Side-chain replacements in a minibinder against 7,8-dihydroneopterin aldolase

The target was 7,8-dihydroneopterin aldolase from Rikenellaceae.

Target sequence: MIIELENIELYARHGCYDLEKVVGGRFRVDAEVEVCSPETDRAAEEDNVCGLVNYLDLVTIVEEQMAITSNTIEHAALRIADAMRAHSQAVTSVKVRVSKLAPPTGGKMERVSVVVKK

Starting binder sequence: HHHHHDDPETRRLIIFFRYALDNFEYLMGKDSEEAFRDAERVFYAIAAMVAELKRRGAFTPELEELARRYMAGGKGHLTFENAMARARRLQ

This is the structural model for those sequences.
Amino acid sequence: MIIELENIELYARHGCYDLEKVVGGRFRVDAEVEVCSPETDRAAEEDNVCGLVNYLDLVTIVEEQMAITSNTIEHAALRIADAMRAHSQAVTSVKVRVSKLAPPTGGKMERVSVVVKK
Amino acid sequence: HHHHHDDPETRRLIIFFRYALDNFEYLMGKDSEEAFRDAERVFYAIAAMVAELKRRGAFTPELEELARRYMAGGKGHLTFENAMARARRLQ
Repeated sequence: MIIELENIELYARHGCYDLEKVVGGRFRVDAEVEVCSPETDRAAEEDNVCGLVNYLDLVTIVEEQMAITSNTIEHAALRIADAMRAHSQAVTSVKVRVSKLAPPTGGKMERVSVVVKK
Repeated sequence: HHHHHDDPETRRLIIFFRYALDNFEYLMGKDSEEAFRDAERVFYAIAAMVAELKRRGAFTPELEELARRYMAGGKGHLTFENAMARARRLQ
């Protein structure tokens, strides 16, 4: 089964330049988390919430990792993916997208994104 | 007479100034102590950028009006008027 987290919007201070870290920015995180195990399959079939991967834990991972300032969104995306991958033995793969919204490029751009698969 | 921002460094500063104003407005729309502290950091950066743009002759009436609009929702001491006053002290 796949757990999808969509449009987690955060204010964070990622960037290479000191002023960029002070000013911060708006970010969006999206994730797809593949879950496959006999235990999670049984929990889903039996309507047993205690045996499932809790998506609130995955949201907490995003919030905690994005609160740690990185020089690059690549690094932030890798940290989130690693943390989600390690969250449970039932997690078999993770795809994380970290986007910087309205980046300061001089032109109009909706976002720039990095996608990491693990 | 009005190409003070043709210098690449000044152009980047103007771009980042507009970005800082957008972030300030976003943070002032939040209702949390953490957002207020973040906005205060952005406020001081805005004032510093106003001072630097003035030193470069690049703080235009258009940028001043933009700052006035984006900071209109400022809370407490984080006002447009206070940012301009602080910029004057930094010059």

All structures and effects on binding described here were predicted by computer, and none was measured in a laboratory.

1. The first design made Y26F, L27K and D38E in the starting binder, the initial incumbent, and ranked far worse. Binder Tyr26, Leu27 and Asp38 had all rested against target Tyr11, with Tyr26 also touching target Arg26 and Asp38 forming a salt bridge to target Arg13. The variant could not be placed reliably on the target. Putting a charged lysine where leucine had met an aromatic ring may have hurt, but the three effects could not be separated.

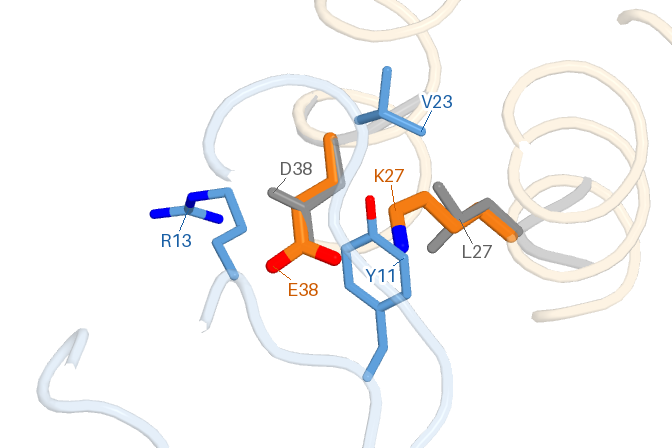
D38E and L27K are laid onto the earlier design's pose near target Tyr11, Arg13 and Val23, with old side chains gray, new ones orange and target residues blue. Here and below, any dashes link polar atoms that lie close in one sampled model; only those that persist from model to model count as bonds in the text.

2. With F16N, N23Y and R41F, computed binding went down sharply. In the incumbent, binder Phe16 lay against target Leu19, Glu20, Val23 and Pro104, and binder Asn23 hydrogen-bonded to the backbone of target Gly24. No dependable complex emerged for the variant. Disturbing these contacts probably outweighed any relief from removing binder Arg41, which sat near the similarly charged target Arg13.

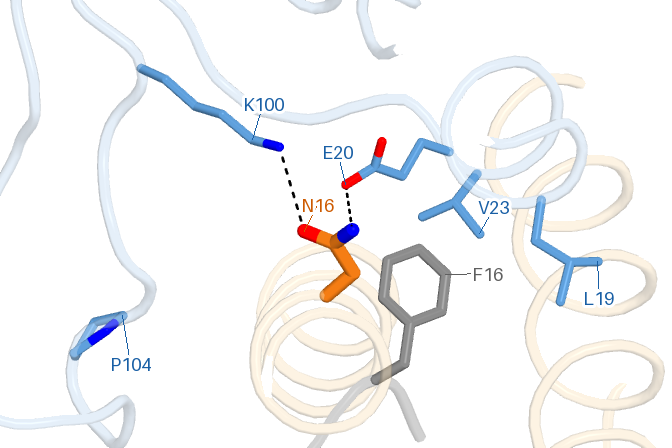
F16N is shown with target Leu19, Glu20, Val23, Lys100 and Pro104.

3. Combining F16Y, D22S and A45D made the modelled interaction much weaker and left its geometry uncertain. The replacements added a hydroxyl to binder Phe16, removed the carboxylate through which binder Asp22 paired with target Arg26, and put a charge where binder Ala45 had grazed target Leu19, Val22 and Val23. Such nonpolar neighbours offer aspartate little compensation for shedding water, although any of the changes could have been responsible.

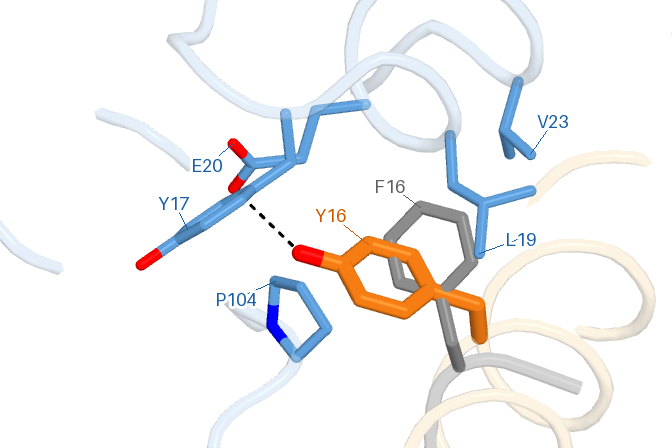
F16Y appears among target Tyr17, Leu19, Glu20, Val23 and Pro104.

4. The design carrying Y19M and R41P ranked worse. Binder Tyr19 had touched target Val23, Pro103 and Pro104 and hydrogen-bonded to the backbone of target Gly24; methionine kept only the Pro104 contact. Binder Pro41 merely brushed target Arg13 and Val22. Elsewhere, binder Phe16 traded target Val23 for Tyr17, and binder Asn23 gained a hydrogen bond to the backbone of target Val23. The lost tyrosine contacts seemed the likelier cost, though neither replacement was tested alone.

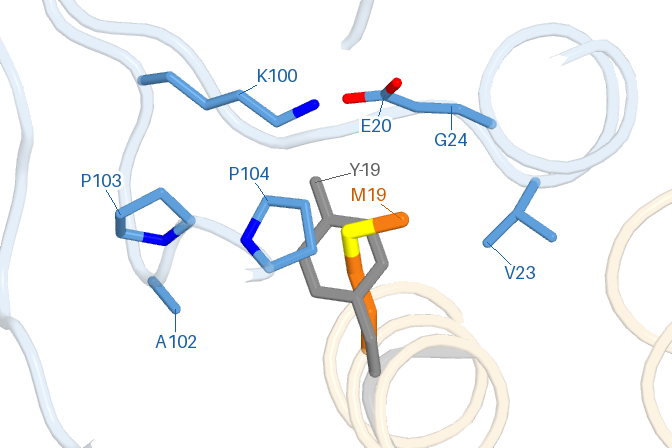
Y19M is drawn beside target Val23, Gly24, Pro103, Pro104 and their neighbours.

5. Y19S together with A20L sent computed binding far down. Both original binder residues had contacted target Val23, and the variant had no trustworthy placement. Serine was presumably too short to span the surface that tyrosine had covered, while leucine may have crowded a spot that suited alanine.

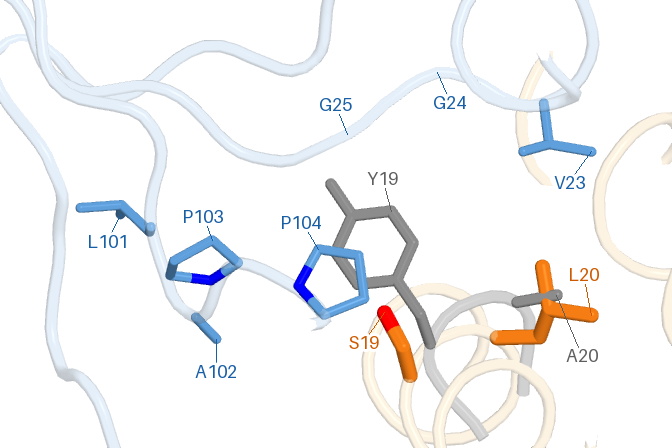
Y19S and A20L are shown with target Val23 to Gly25 and Leu101 to Pro104.

6. The single replacement N23E made the modelled interaction stronger. Like the asparagine, binder Glu23 lay against target Tyr11 and Val23, but it exchanged the hydrogen bond to target Gly24 for a salt bridge with target Arg26. This charge pairing plausibly supplied the gain, even though binder Asp38 lost its salt bridge to target Arg13. The design became the incumbent, carrying N23E forward.

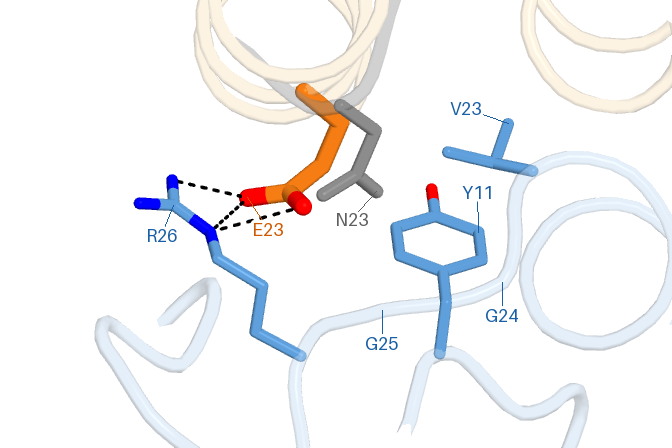
N23E appears with target Tyr11, Val23, Gly24, Gly25 and Arg26.

7. Adding V42M alone gave a design that ranked far worse than the incumbent. Binder Val42, on the second helix, had sat against target Val23, and with methionine there the prediction settled on no reliable complex. The longer side chain was still hydrophobic, which suggested a problem of size or shape.

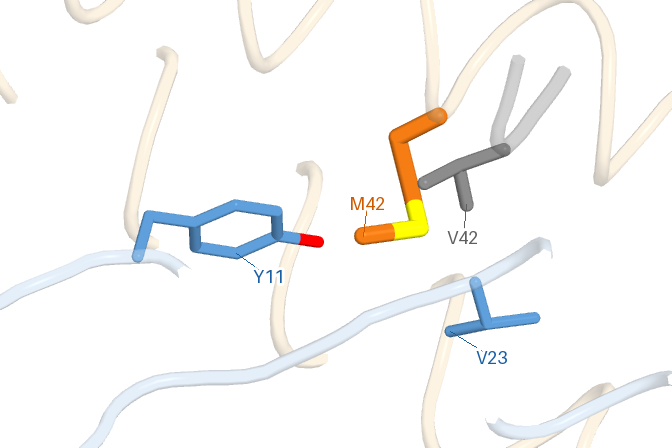
V42M is drawn next to target Tyr11 and Val23.

8. Computed binding fell steeply with F16I, Y19I and D38E. In the incumbent, binder Phe16 touched target Glu20 and Pro104, binder Tyr19 engaged target Val23, Gly24 and Pro104, and binder Asp38 met target Tyr11. The variant's contacts could not be established. Aromatic faces fit well against proline rings, and branched isoleucines may have been poor substitutes, although the longer acid at binder position 38 could also have contributed.

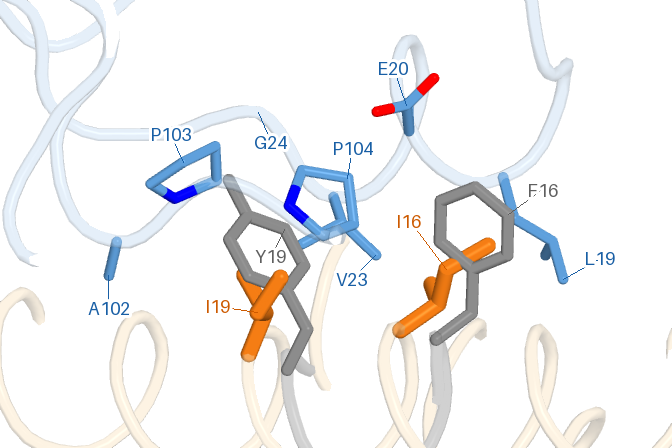
Y19I and F16I are shown with target Leu19, Glu20, Val23, Gly24 and Ala102 to Pro104.

9. E23P and D38N left computed binding about the same. Binder Pro23 touched target Tyr11 and Gly25, giving up the contact with target Val23 and the salt bridge to target Arg26, while binder Asn38 stayed against target Tyr11. Binder Tyr19 gained packing against target Gly24, Ala102 and Pro103, which perhaps offset the losses. The salt bridge thus appeared replaceable, but the incumbent was retained.

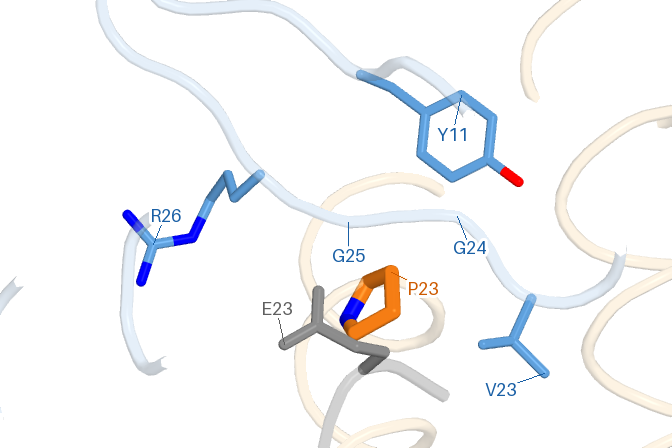
E23P appears beside target Tyr11 and Val23 to Arg26.

10. Under Y19V, A20R and R41D, the modelled interaction became much weaker, and no credible arrangement was found. Valine could not reproduce the ring of binder Tyr19 or its hydrogen bond, and arginine brought bulk and charge where binder Ala20 had met target Val23. Binder Asp41 might in principle have attracted target Arg13, but no benefit was visible in this company.

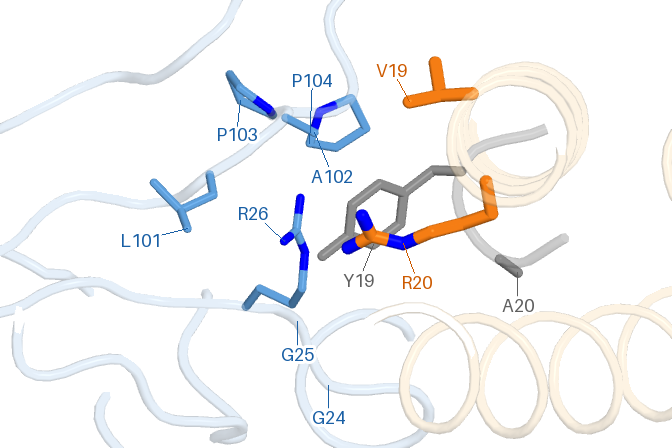
Y19V and A20R are drawn with target Gly24 to Arg26 and Leu101 to Pro104.

11. The design with R12Q and D22Q ranked better. Binder position 12 had no persistent target contact before or after. At binder position 22, the salt bridge with target Arg26 gave way to a hydrogen bond from glutamine to the backbone of target Ala102. Binder Phe16 also gained contact with target Tyr17, and binder Tyr19 with target Pro103. With binder Glu23 already paired to target Arg26, a longer, neutral amide may have been more useful than a second acid, though R12Q could have contributed. Both replacements passed into the new incumbent.

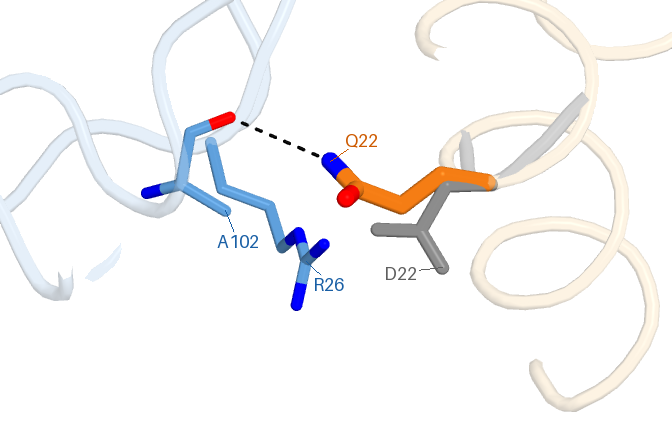
D22Q is shown with target Arg26 and Ala102.

12. Y19L on its own drove computed binding sharply down. Binder Tyr19 had covered target Val23, Pro103 and Pro104 while hydrogen-bonding to the backbone of target Gly24, whereas the leucine variant could not be positioned with confidence. Hydrophobicity alone was evidently insufficient, pointing to a need for the ring, the hydroxyl or both.

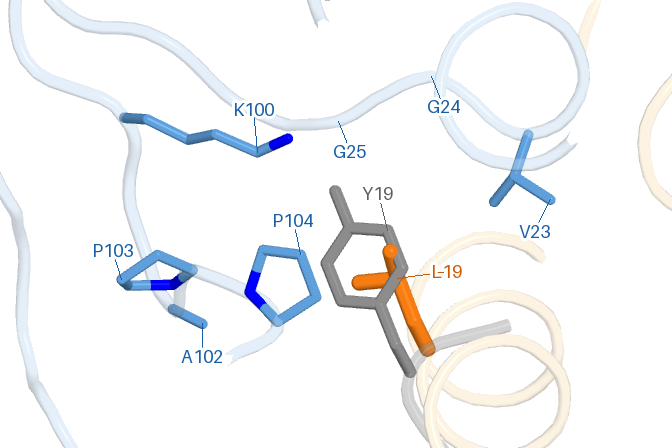
Y19L appears with target Val23 to Gly25, Lys100 and Ala102 to Pro104.

13. With Y26W, R41P and V42A, computed binding went up. Binder Trp26 kept the tyrosine's partners, target Tyr11 and Arg26, while offering them a broader ring. Binder Pro41 rested on target Val22, and binder Ala42 still reached target Val23. Removing binder Arg41 took a positive charge away from target Arg13, which may explain why binder Asp38 regained its salt bridge there. No single replacement could be credited, and all three were carried forward in the new incumbent.

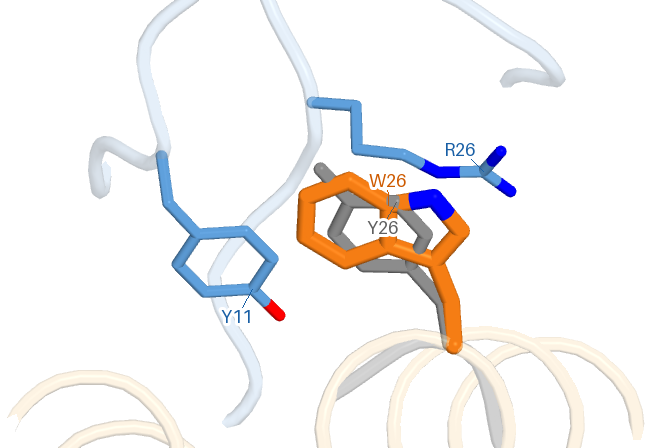
Y26W is drawn beside target Tyr11 and Arg26.

14. Q22E, E23R and M49Y produced a design that ranked far worse. Binder Glu22 formed a salt bridge with target Arg26 in place of the hydrogen bond to target Ala102. Binder Arg23 lay against target Tyr11, Val23 and Arg26 and hydrogen-bonded to the target backbone at Leu101 and Ala102, while binder Tyr49 kept methionine's contact with target Leu19. However, the binder shifted: its Tyr19 left target Pro103, and its Ala20 and Ala42 left target Val23. The new polar contacts apparently did not repay this lost packing.

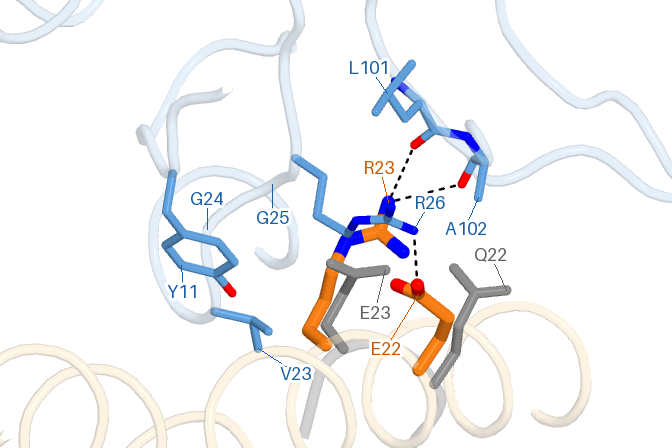
E23R and Q22E are shown with target Tyr11, Val23 to Arg26, Leu101 and Ala102.

15. After F16Y, Y19F and W26H, the modelled interaction was much weaker, with no well-defined complex. Binder position 16 gained a hydroxyl near target Tyr17, Leu19 and Pro104, binder position 19 lost one near target Gly24, and the binder ring facing target Tyr11 and Arg26 shrank. Keeping all three positions aromatic was not enough, although the damaging change could not be singled out.

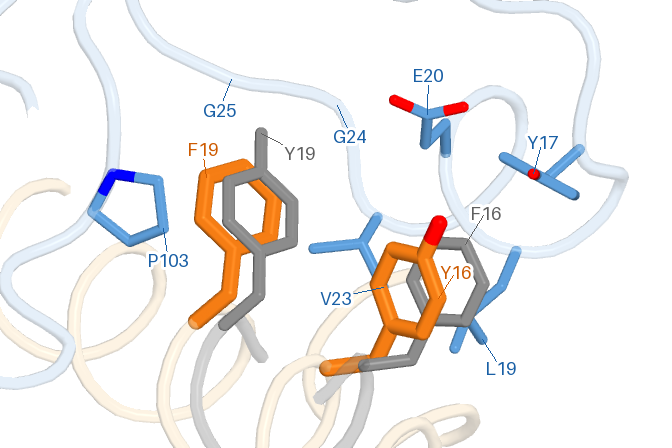
Y19F and F16Y appear among target Tyr17, Leu19, Glu20, Val23 to Gly25 and Pro103.

16. The design combining Y19F, D38E and A42S ranked far worse, and its placement was unreliable. Phenylalanine lacked the hydroxyl that presumably linked binder Tyr19 to target Gly24. Glutamate lengthened the binder side chain that met target Tyr11 and Arg13, and serine put a polar group beside target Val23. Any of these modest chemical changes might have disturbed the fit.

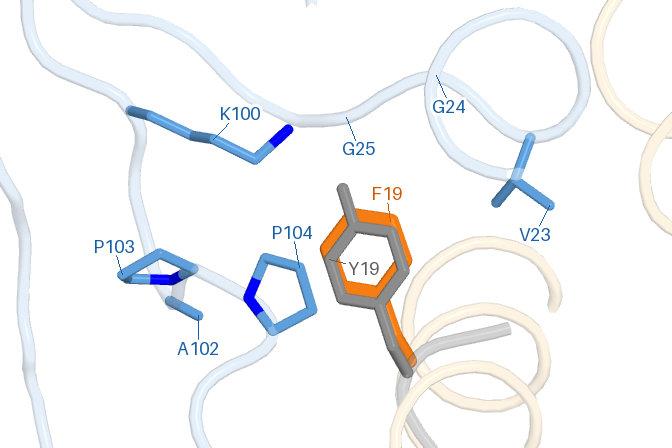
Y19F is drawn with target Val23 to Gly25, Lys100 and Ala102 to Pro104.

Design 13 was the best overall. It carried R12Q, D22Q, N23E, Y26W, R41P and V42A, ranked far better than the starting binder, and had a confidently predicted interface.

Final binder sequence: HHHHHDDPETRQLIIFFRYALQEFEWLMGKDSEEAFRDAEPAFYAIAAMVAELKRRGAFTPELEELARRYMAGGKGHLTFENAMARARRLQ

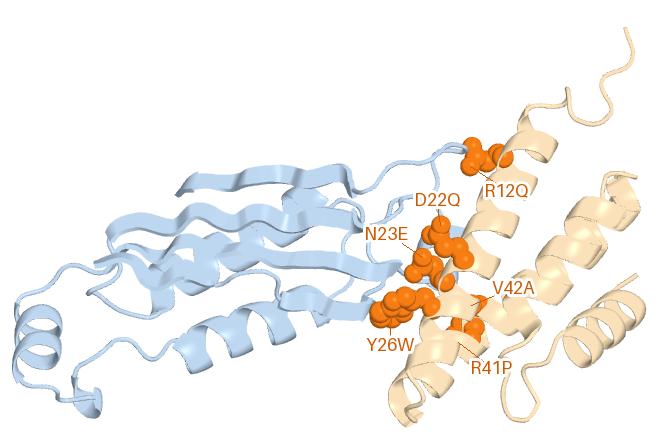
The whole final complex is shown with the target pale blue, the binder pale orange and the side chains that differ from the start as orange spheres.

The predictions favored a binder that covered target Val23 and the loop around target Pro104. Binder Tyr19 had the strongest support, combining ring packing with a hydrogen bond to the backbone of target Gly24. Every design lacking it ranked lower, including one with leucine as the only change. Nearby, binder Ile15, Phe16 and Met49 supplied hydrophobic contact across target Tyr17, Leu19 and Pro104, while small nonpolar side chains at binder positions 20 and 42 suited target Val23.

Around target Tyr11, Arg13 and Arg26, the favored binder offered a large aromatic ring at position 26, leucine at 27 and acids at 23 and 38, although proline and asparagine together did about as well as those acids. It also had a neutral amide at 22 reaching the target backbone, and proline at 41 in place of a positive charge facing target Arg13.

The predictions argued most directly against replacing binder Tyr19 or lengthening the side chain at binder position 42. On the weaker evidence of combined replacements, they also disfavored changing binder Phe16, putting glutamate at binder position 38, adding bulk or charge at binder positions 20 and 45, and gaining polar contacts at the expense of packing on target Val23.